Mutating a minibinder against an NlpC/P60 domain

The target was an NlpC/P60 domain-containing protein. Its site combined helical residues, including an exposed tryptophan, with loops presenting a proline, backbone groups and acidic side chains. The binder was a helical minibinder of 80 residues. All structures and binding effects described here were computed, not measured.

Target sequence: MWTDDWIGLPYAERGRGPEAFDCLGLWLALQQLRFGREIPDPDCTMQAALRQSVVDEFRPRFERVEIAEEGDALLFLSAGRPLHLGYALNNRDMLHIEAHSGSRVDCWRSMRWNGKLEGIYRVR

Starting binder: SRRAERERRALRRLFGRGRALAEFAFRRTLAREGPAEAERATREFAERYKARLARFRVDRELVREGQRRLDAYADSLISQ

Computed backbone of the complex, before any changes:
Amino acid sequence: MWTDDWIGLPYAERGRGPEAFDCLGLWLALQQLRFGREIPDPDCTMQAALRQSVVDEFRPRFERVEIAEEGDALLFLSAGRPLHLGYALNNRDMLHIEAHSGSRVDCWRSMRWNGKLEGIYRVR
Amino acid sequence: SRRAERERRALRRLFGRGRALAEFAFRRTLAREGPAEAERATREFAERYKARLARFRVDRELVREGQRRLDAYADSLISQ
């Protein structure tokens, strides 16, 4: 299972690898790994990118979908909490990284994540 | 011992991580800077991870094997 090698990676704010990542950096790295994609990097945190109207560069590259497939971006919002991004493995599980933990696989349909999901976005 | 077994598991995870990140470093650098820089960056990365593996004190044979496999993997990436 290719995901086993991507678990336990350390977090770094604005991390783009190879040694440490933030949530956007991990998602970008996996796009390159799994699909050979070079998606434009805003060179900031996901939270900063979404707060500043650089979102235009992200939105036109993505199709909003209802059923997740591997590689889709899972965008999470929380009132009073930082925004988060997960790499969809399937319509249930994601590989992601948080500020206070290493990368891991979580069920994004769980109580913790499902209510925070803003949308599912596919590169097209 | 139980502690030694936990350390062996941590060592194997570090090896797997090193392999995955070496591949990522190679592919990204190759795409951005070309094959000569990709080779250099990948070998530098492999050296850093071999040094991290060497810090494990249990099962020196497992450490050496992990280091050999990391070098072989880096060589295989570069030779693509």
């Amino acid at each position: 299972m290719w995901t086993d090698d991507w678990i336990g990676l350390p977090y770094a704010e604005r991390g783009r690898g190879p040694e440490a990542f933030d949530c956007l950096g991990l998602w970008l790295a996996l796009q390159q790994l799994r699909f050979g994609r070079e998606i434009p990097d805003p060179d900031c945190t996901m939270q900063a990118a979404l707060r500043q109207s650089v979102v235009d560069e992200f939105r036109p590259r993505f199709e909003r979908v209802e059923i997740a497939e591997e590689g889709d971006a899972l965008l999470f919002l929380s009132a009073g909490r930082p925004l988060h991004l997960g790499y969809a493995l399937n319509n249930r599980d994601m590989l992601h990284i948080e500020a206070h933990s290493g990368s891991r696989v979580d069920c994004w349909r769980s109580m913790r994540w499902n209510g925070k999901l803003e949308g599912i976005y596919r590169v097209r | 011992s139980r502690r030694a077994e936990r350390e062996r598991r941590a060592l194997r995870r570090l090896f797997g991580r090193g392999r995955a990140l070496a591949e990522f470093a190679f592919r990204r650098t190759l795409a951005r800077e070309g094959p000569a820089e990709a080779e250099r960056a990948t070998r530098e990365f492999a050296e850093r991870y071999k040094a991290r593996l060497a810090r494990f004190r249990v099962d020196r044979e497992l450490v050496r094997e992990g280091q050999r496999r990391l070098d072989a993997y880096a060589d295989s990436l570069i030779s693509q």

Every mutation was made in the binder, on the running best, which was initially the starting design. Mutated positions lay in its first helix unless otherwise noted.

Round 1 tried E23N+F24V+R28D. E23 had grazed target L33, F24 had packed against target W6, G17, P18, F21 and A29, and R28 had hydrogen-bonded to the target backbone at R16 and G17. The target was predicted to be engaged far worse. No reliable pose emerged. Losing both a large ring and a hydrogen-bond donor probably hurt, though the mutations were not separated.

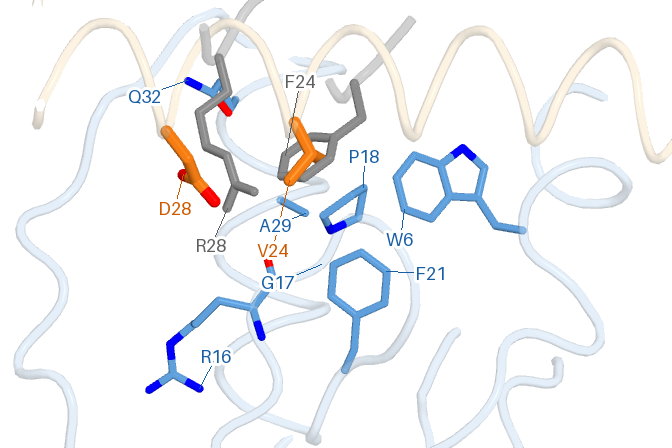
F24V and R28D near target W6, R16, G17, P18 and F21, with old side chains gray, new ones orange and target residues blue. These views use one predicted model apiece and draw its polar contacts as dashes; the text follows the consensus of the predictions, so the two can differ.

Round 2 tried A25S+R48K. A25 had rested on target P18, and R48, in the second helix, had formed a salt bridge with target E19. The modelled interface was better, and this became the running best. S25 made no lasting contact, K48 kept the bridge, and binder L21 and Y49 reached E19, while R28 lost its bond to target G17. The added contacts with E19 may have helped, but neither mutation could be credited alone.

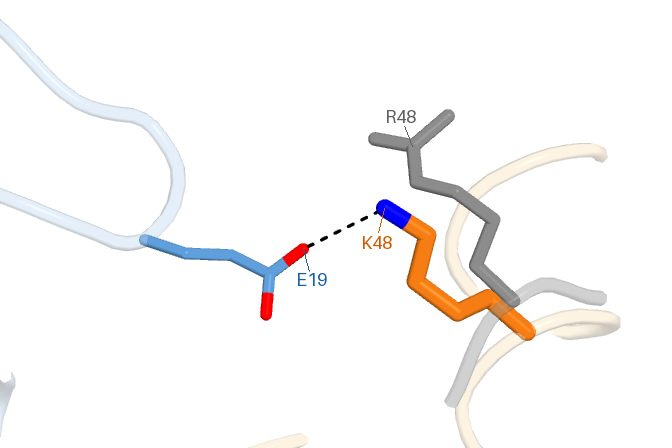
R48K beside target E19.

Round 3 tried E23Y, replacing a glutamate that lay against target L33. Applied to the running best, it was predicted to disfavor binding strongly. The binder could not be placed with confidence, perhaps because a rigid ring did not fit where a flexible chain had.

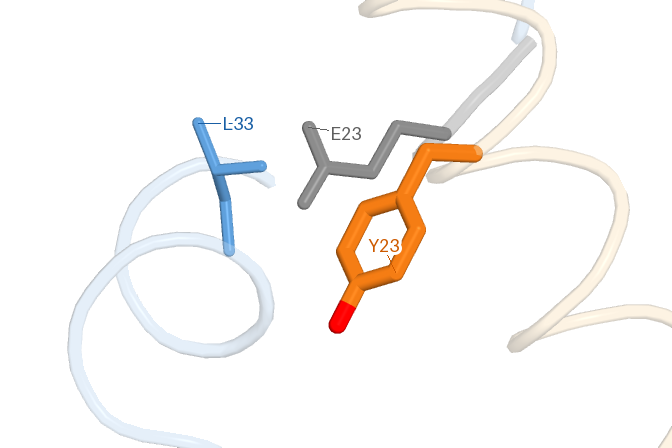
E23Y beside target L33.

Round 4 tried R17Q. The arginine had hydrogen-bonded to the backbone of target G8 and leaned on L9. Predicted affinity improved, and the mutation was kept. Q17 retained both contacts and added a bond to the target's I7 backbone. Binder R28 regained its bond to target G17, though several contacts with target E19 disappeared. A shorter amide, able to donate and accept hydrogen bonds, seemed to suit this stretch of backbone.

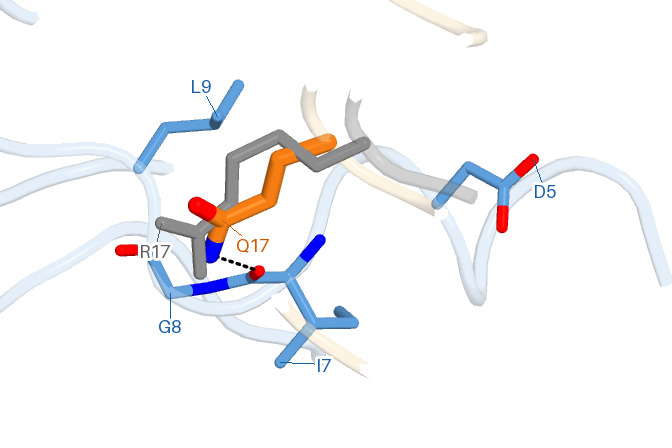
R17Q near target D5, I7, G8 and L9.

Round 5 tried R27G+R32E. R27 had brushed target Q32 and L33, and R32 had formed a salt bridge with target E38. With these in place, modelled engagement was far worse. G27 only skimmed Q32, and E32 had no stable partner. Reversing the charge probably turned attraction into repulsion, and glycine may also have loosened the helix.

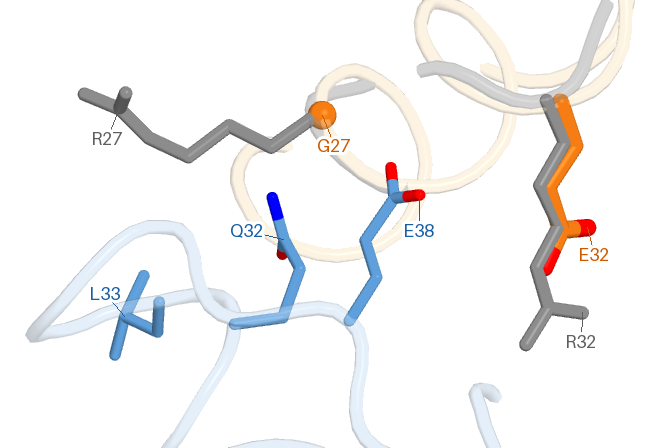
R27G and R32E near target Q32, L33 and E38.

Round 6 tried A20H+F24S. A20 had sat against target D5 and W6, and F24 had filled the hydrophobic patch between target W6 and P18. The computed interface was far poorer, with no dependable pose. Serine would leave that patch largely uncovered, and histidine may have crowded W6.

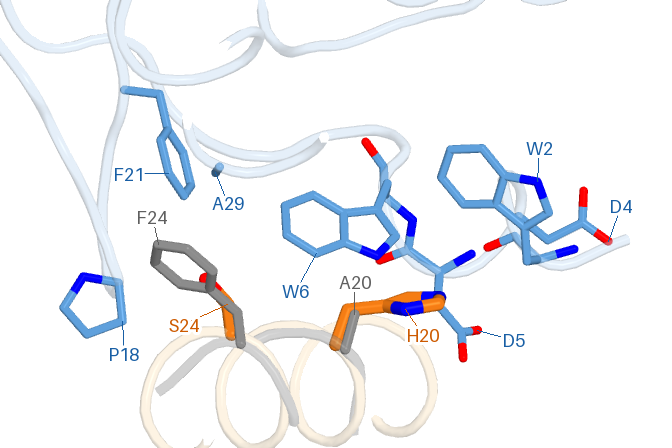
F24S and A20H, laid onto the earlier design's pose, near target D5, W6, P18, F21 and A29.

Round 7 tried A20S+S25L+F26Y. A20 had touched target D5 and W6, S25 had hardly reached target P18, and F26 had no regular contact. The combination was predicted to favor binding strongly and became the running best. S20 kept alanine's contacts, L25 packed onto P18, and Y26 stayed uninvolved. Binder Q17 traded its backbone bond from target G8 to D5, F24 reached target Q32, and K48 lost its salt bridge. Leucine plausibly helped by covering the nonpolar proline ring, although this round did not isolate it.

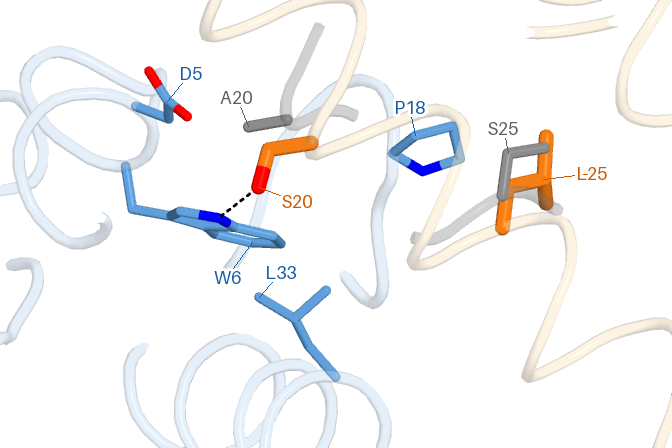
A20S and S25L near target D5, W6, P18 and L33.

Round 8 tried S20N+R27W. S20 had nestled against target D5 and W6, while R27 had lain on target Q32 and bonded to the L33 backbone. Predicted affinity was severely compromised. No credible pose remained, and added bulk at either position could have been responsible.

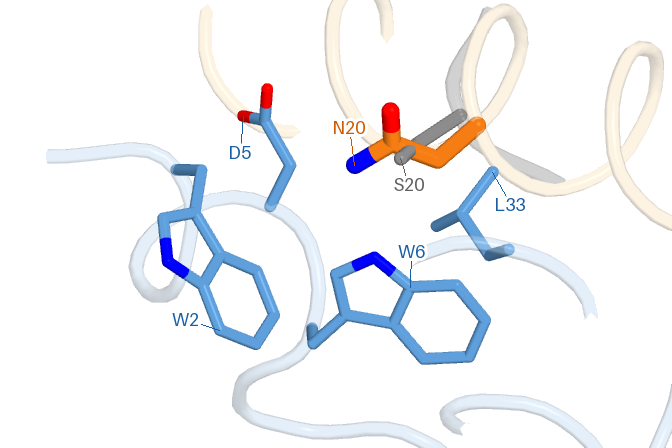
S20N near target W2, D5, W6 and L33.

Round 9 tried S20Q alone, at the same contact with target D5 and W6. The target was expected to be engaged worse. Q20 kept both contacts and even hydrogen-bonded to W6, but binder R28 came off target Q32. The longer side chain may have shifted the helix, so an extra hydrogen bond was no guarantee of a gain.

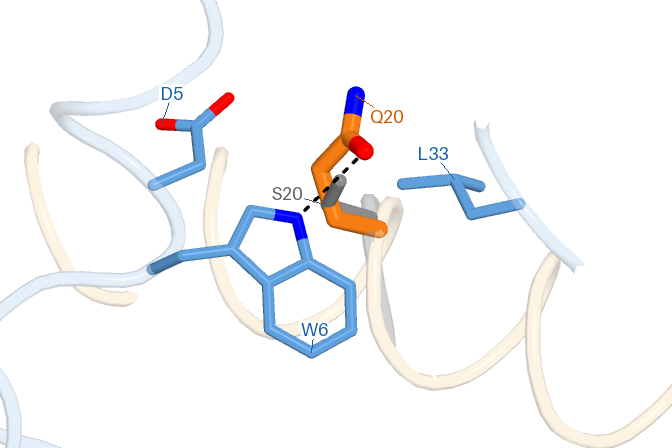
S20Q near target D5, W6 and L33.

Round 10 tried S20D+R28I. S20 had adjoined target D5 and W6, and R28 had bonded to the target's R16 and G17 backbone while resting on Q32. The predicted interface was much worse, and the pose was uncertain. Aspartate would put like charges together near D5, and an isoleucine side chain cannot make arginine's hydrogen bonds.

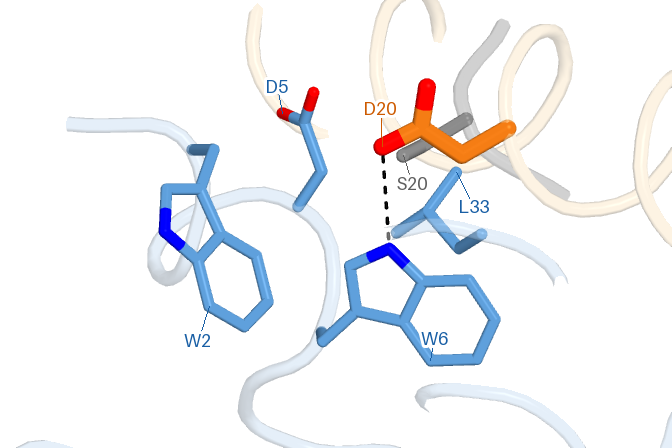
S20D near target W2, D5, W6 and L33.

Round 11 tried Q17R, restoring the original residue. Q17 had bonded to the backbone of target D5 and I7 and packed against D5 and L9. The reversal was computed to disfavor binding. R17 held I7 and L9 but not D5, and binder F24 and L25 both left target P18. Arginine's length may have disturbed the seating of the helix farther along.

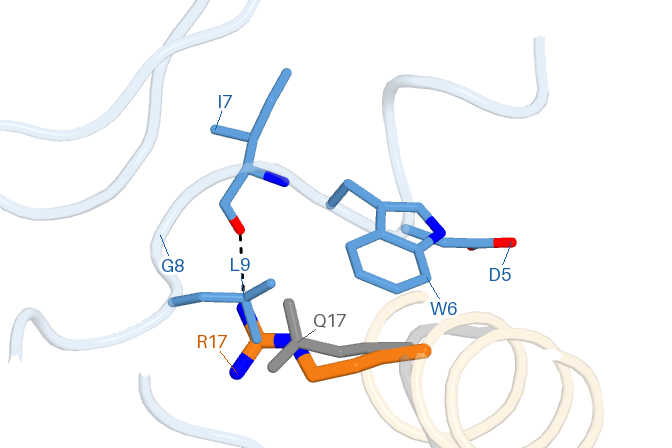
Q17R near target D5, W6, I7, G8 and L9.

Round 12 tried L21M+F24Y+R28K. L21 had packed on target W6, L9, P18 and F21, F24 had covered the adjoining patch, and R28 had held the target's R16 and G17 backbone. Modelled affinity fell. The replacements kept most contacts, and Y24 added bonds to target R16 and Q32. However, K28 no longer lay on Q32, and binder S20, E23 and R27 lost contacts with target W6 or L33. Even these conservative changes apparently unsettled the neighboring fit.

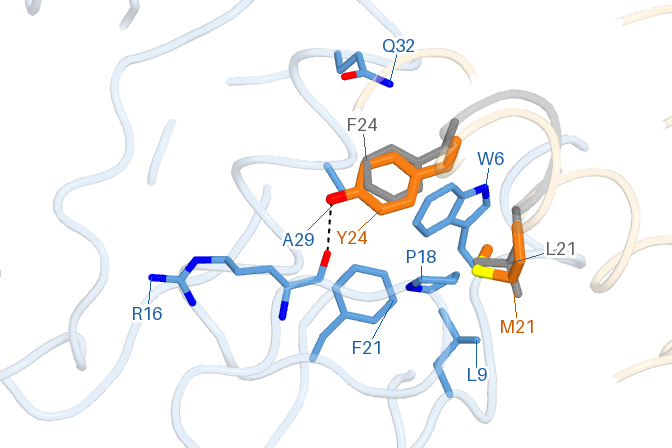
F24Y and L21M near target W6, L9, R16, P18, F21, A29 and Q32.

Round 13 tried F45Y in the second helix, where phenylalanine had touched target P18. With tyrosine in place, predicted engagement was worse. Y45 still touched P18, so the contacts did not explain the drop.

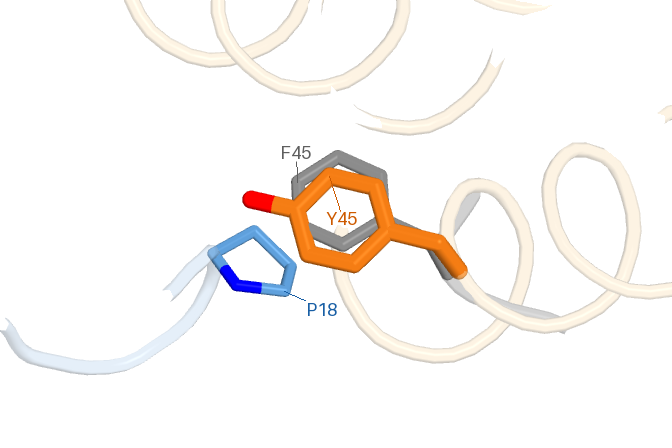
F45Y beside target P18.

Round 14 tried S20A, removing the hydroxyl from the residue facing target D5 and W6. The modelled interface was worse. A20 touched the same residues, but binder F24 lost target P18 and R28 lost target Q32. This suggested that serine had contributed to the gain in round 7, perhaps by subtly positioning the helix.

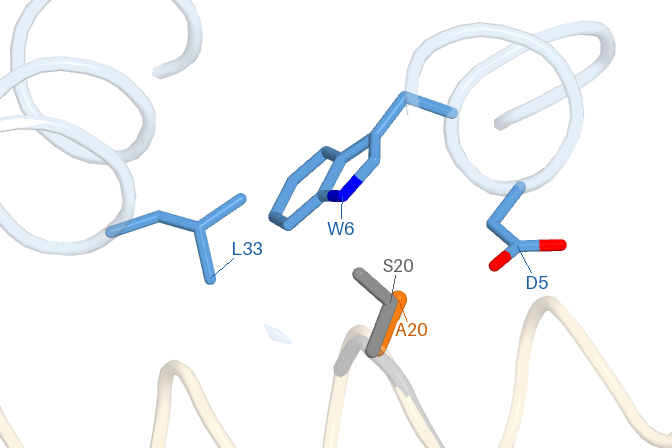
S20A near target D5, W6 and L33.

Round 15 tried R55E+R60P, in the second and third helices, where neither arginine had made a consistent target contact. The pair was predicted to be roughly binding-neutral and was not kept. The new residues also stayed clear of the target, which probably explained the tolerance.

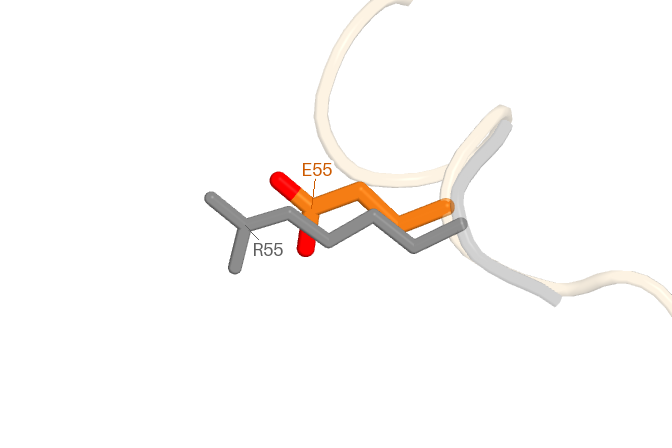
R55E, with no target residue close enough to be drawn.

Round 16 tried Q17K, replacing the amide that had bonded to the backbone of target D5 and I7. Expected affinity was compromised. K17 still packed on D5 and L9 and bonded to I7, but the D5 bond vanished and binder L21 left target L9. As with arginine, a long cation seemed a poorer match for this backbone than glutamine.

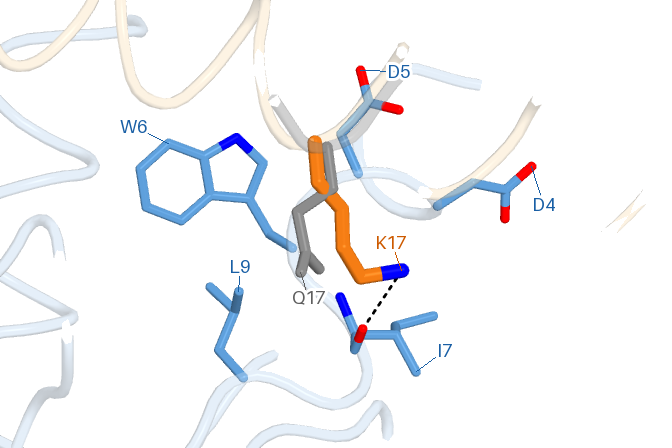
Q17K near target D4, D5, W6, I7 and L9.

Round 17 tried R60P alone, at a third-helix position that had not engaged the target. Predicted engagement was about the same, and the running best stood. P60 made no contact either, though that said little about proline's effect on folding.

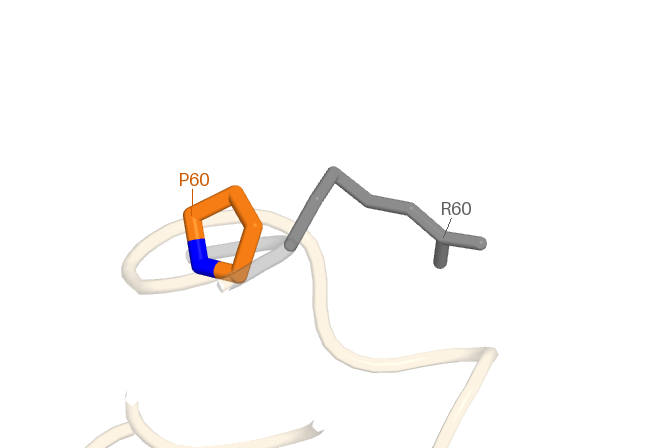
R60P, with no target residue close enough to be drawn.

Round 18 tried Q17Y+F24M. Q17 had held the backbone of target D5 and I7, and F24 had spanned the patch from target W6 to Q32. The computed interface was far worse, and no trustworthy pose was found. Tyrosine probably could not reproduce the amide's bonds, and flexible methionine may have replaced the flat ring poorly.

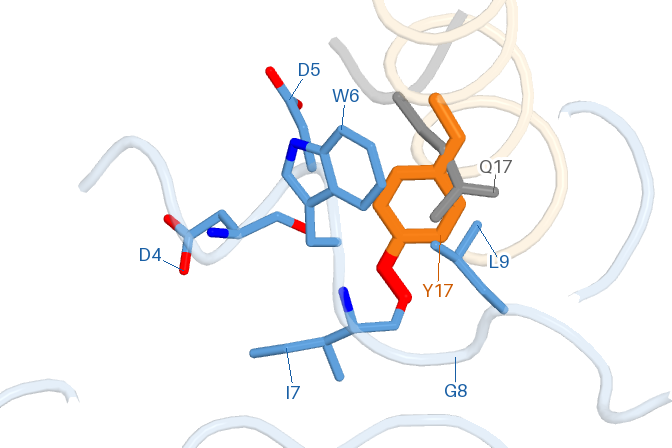
Q17Y near target D4, D5, W6, I7, G8 and L9.

Round 19 tried S20V+E23S. S20 had contacted target D5 and W6, and E23 had lain along target L33. Together they were predicted to disfavor binding heavily. V20 kept its neighbors, but S23 scarcely reached L33, binder Q17 lost target D5, and L21 lost target W6. Branched valine may have wedged the helix away while serine gave up packing.

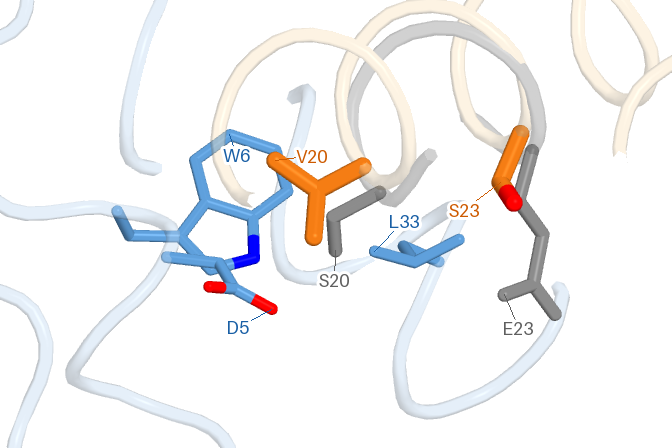
S20V and E23S near target D5, W6 and L33.

The overall best was the design from round 7, carrying R17Q+A20S+A25L+F26Y+R48K relative to the start. It was predicted to bind far better than the starting design, with a confidently modelled interface.

Final binder: SRRAERERRALRRLFGQGRSLAEFLYRRTLAREGPAEAERATREFAEKYKARLARFRVDRELVREGQRRLDAYADSLISQ

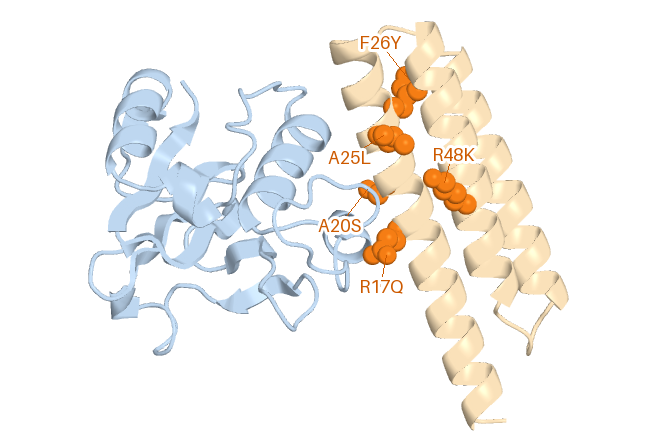
The whole final complex, with the target pale blue, the binder pale orange and side chains that differ from the start as orange spheres.

The predictions favored a binder whose first helix laid a hydrophobic core on the target: L21 and F24 over target W6, P18 and F21, with L25 and the second helix's F45 also covering P18. Beside that core, they favored glutamine at binder position 17 for the target's D5 and I7 backbone, and a small serine at position 20 against D5 and W6. The best design also kept E23 along target L33, and arginines at 27, 28 and 32 for the target's L33 backbone, its R16 and G17 backbone, and E38, respectively.

They disfavored long cations at binder position 17, alanine or larger side chains at 20, and tyrosine at 23 or 45. Every variant that replaced F24 or one of those three arginines also fared worse, although always alongside other mutations. Positions 55 and 60, away from the site, made little predicted difference.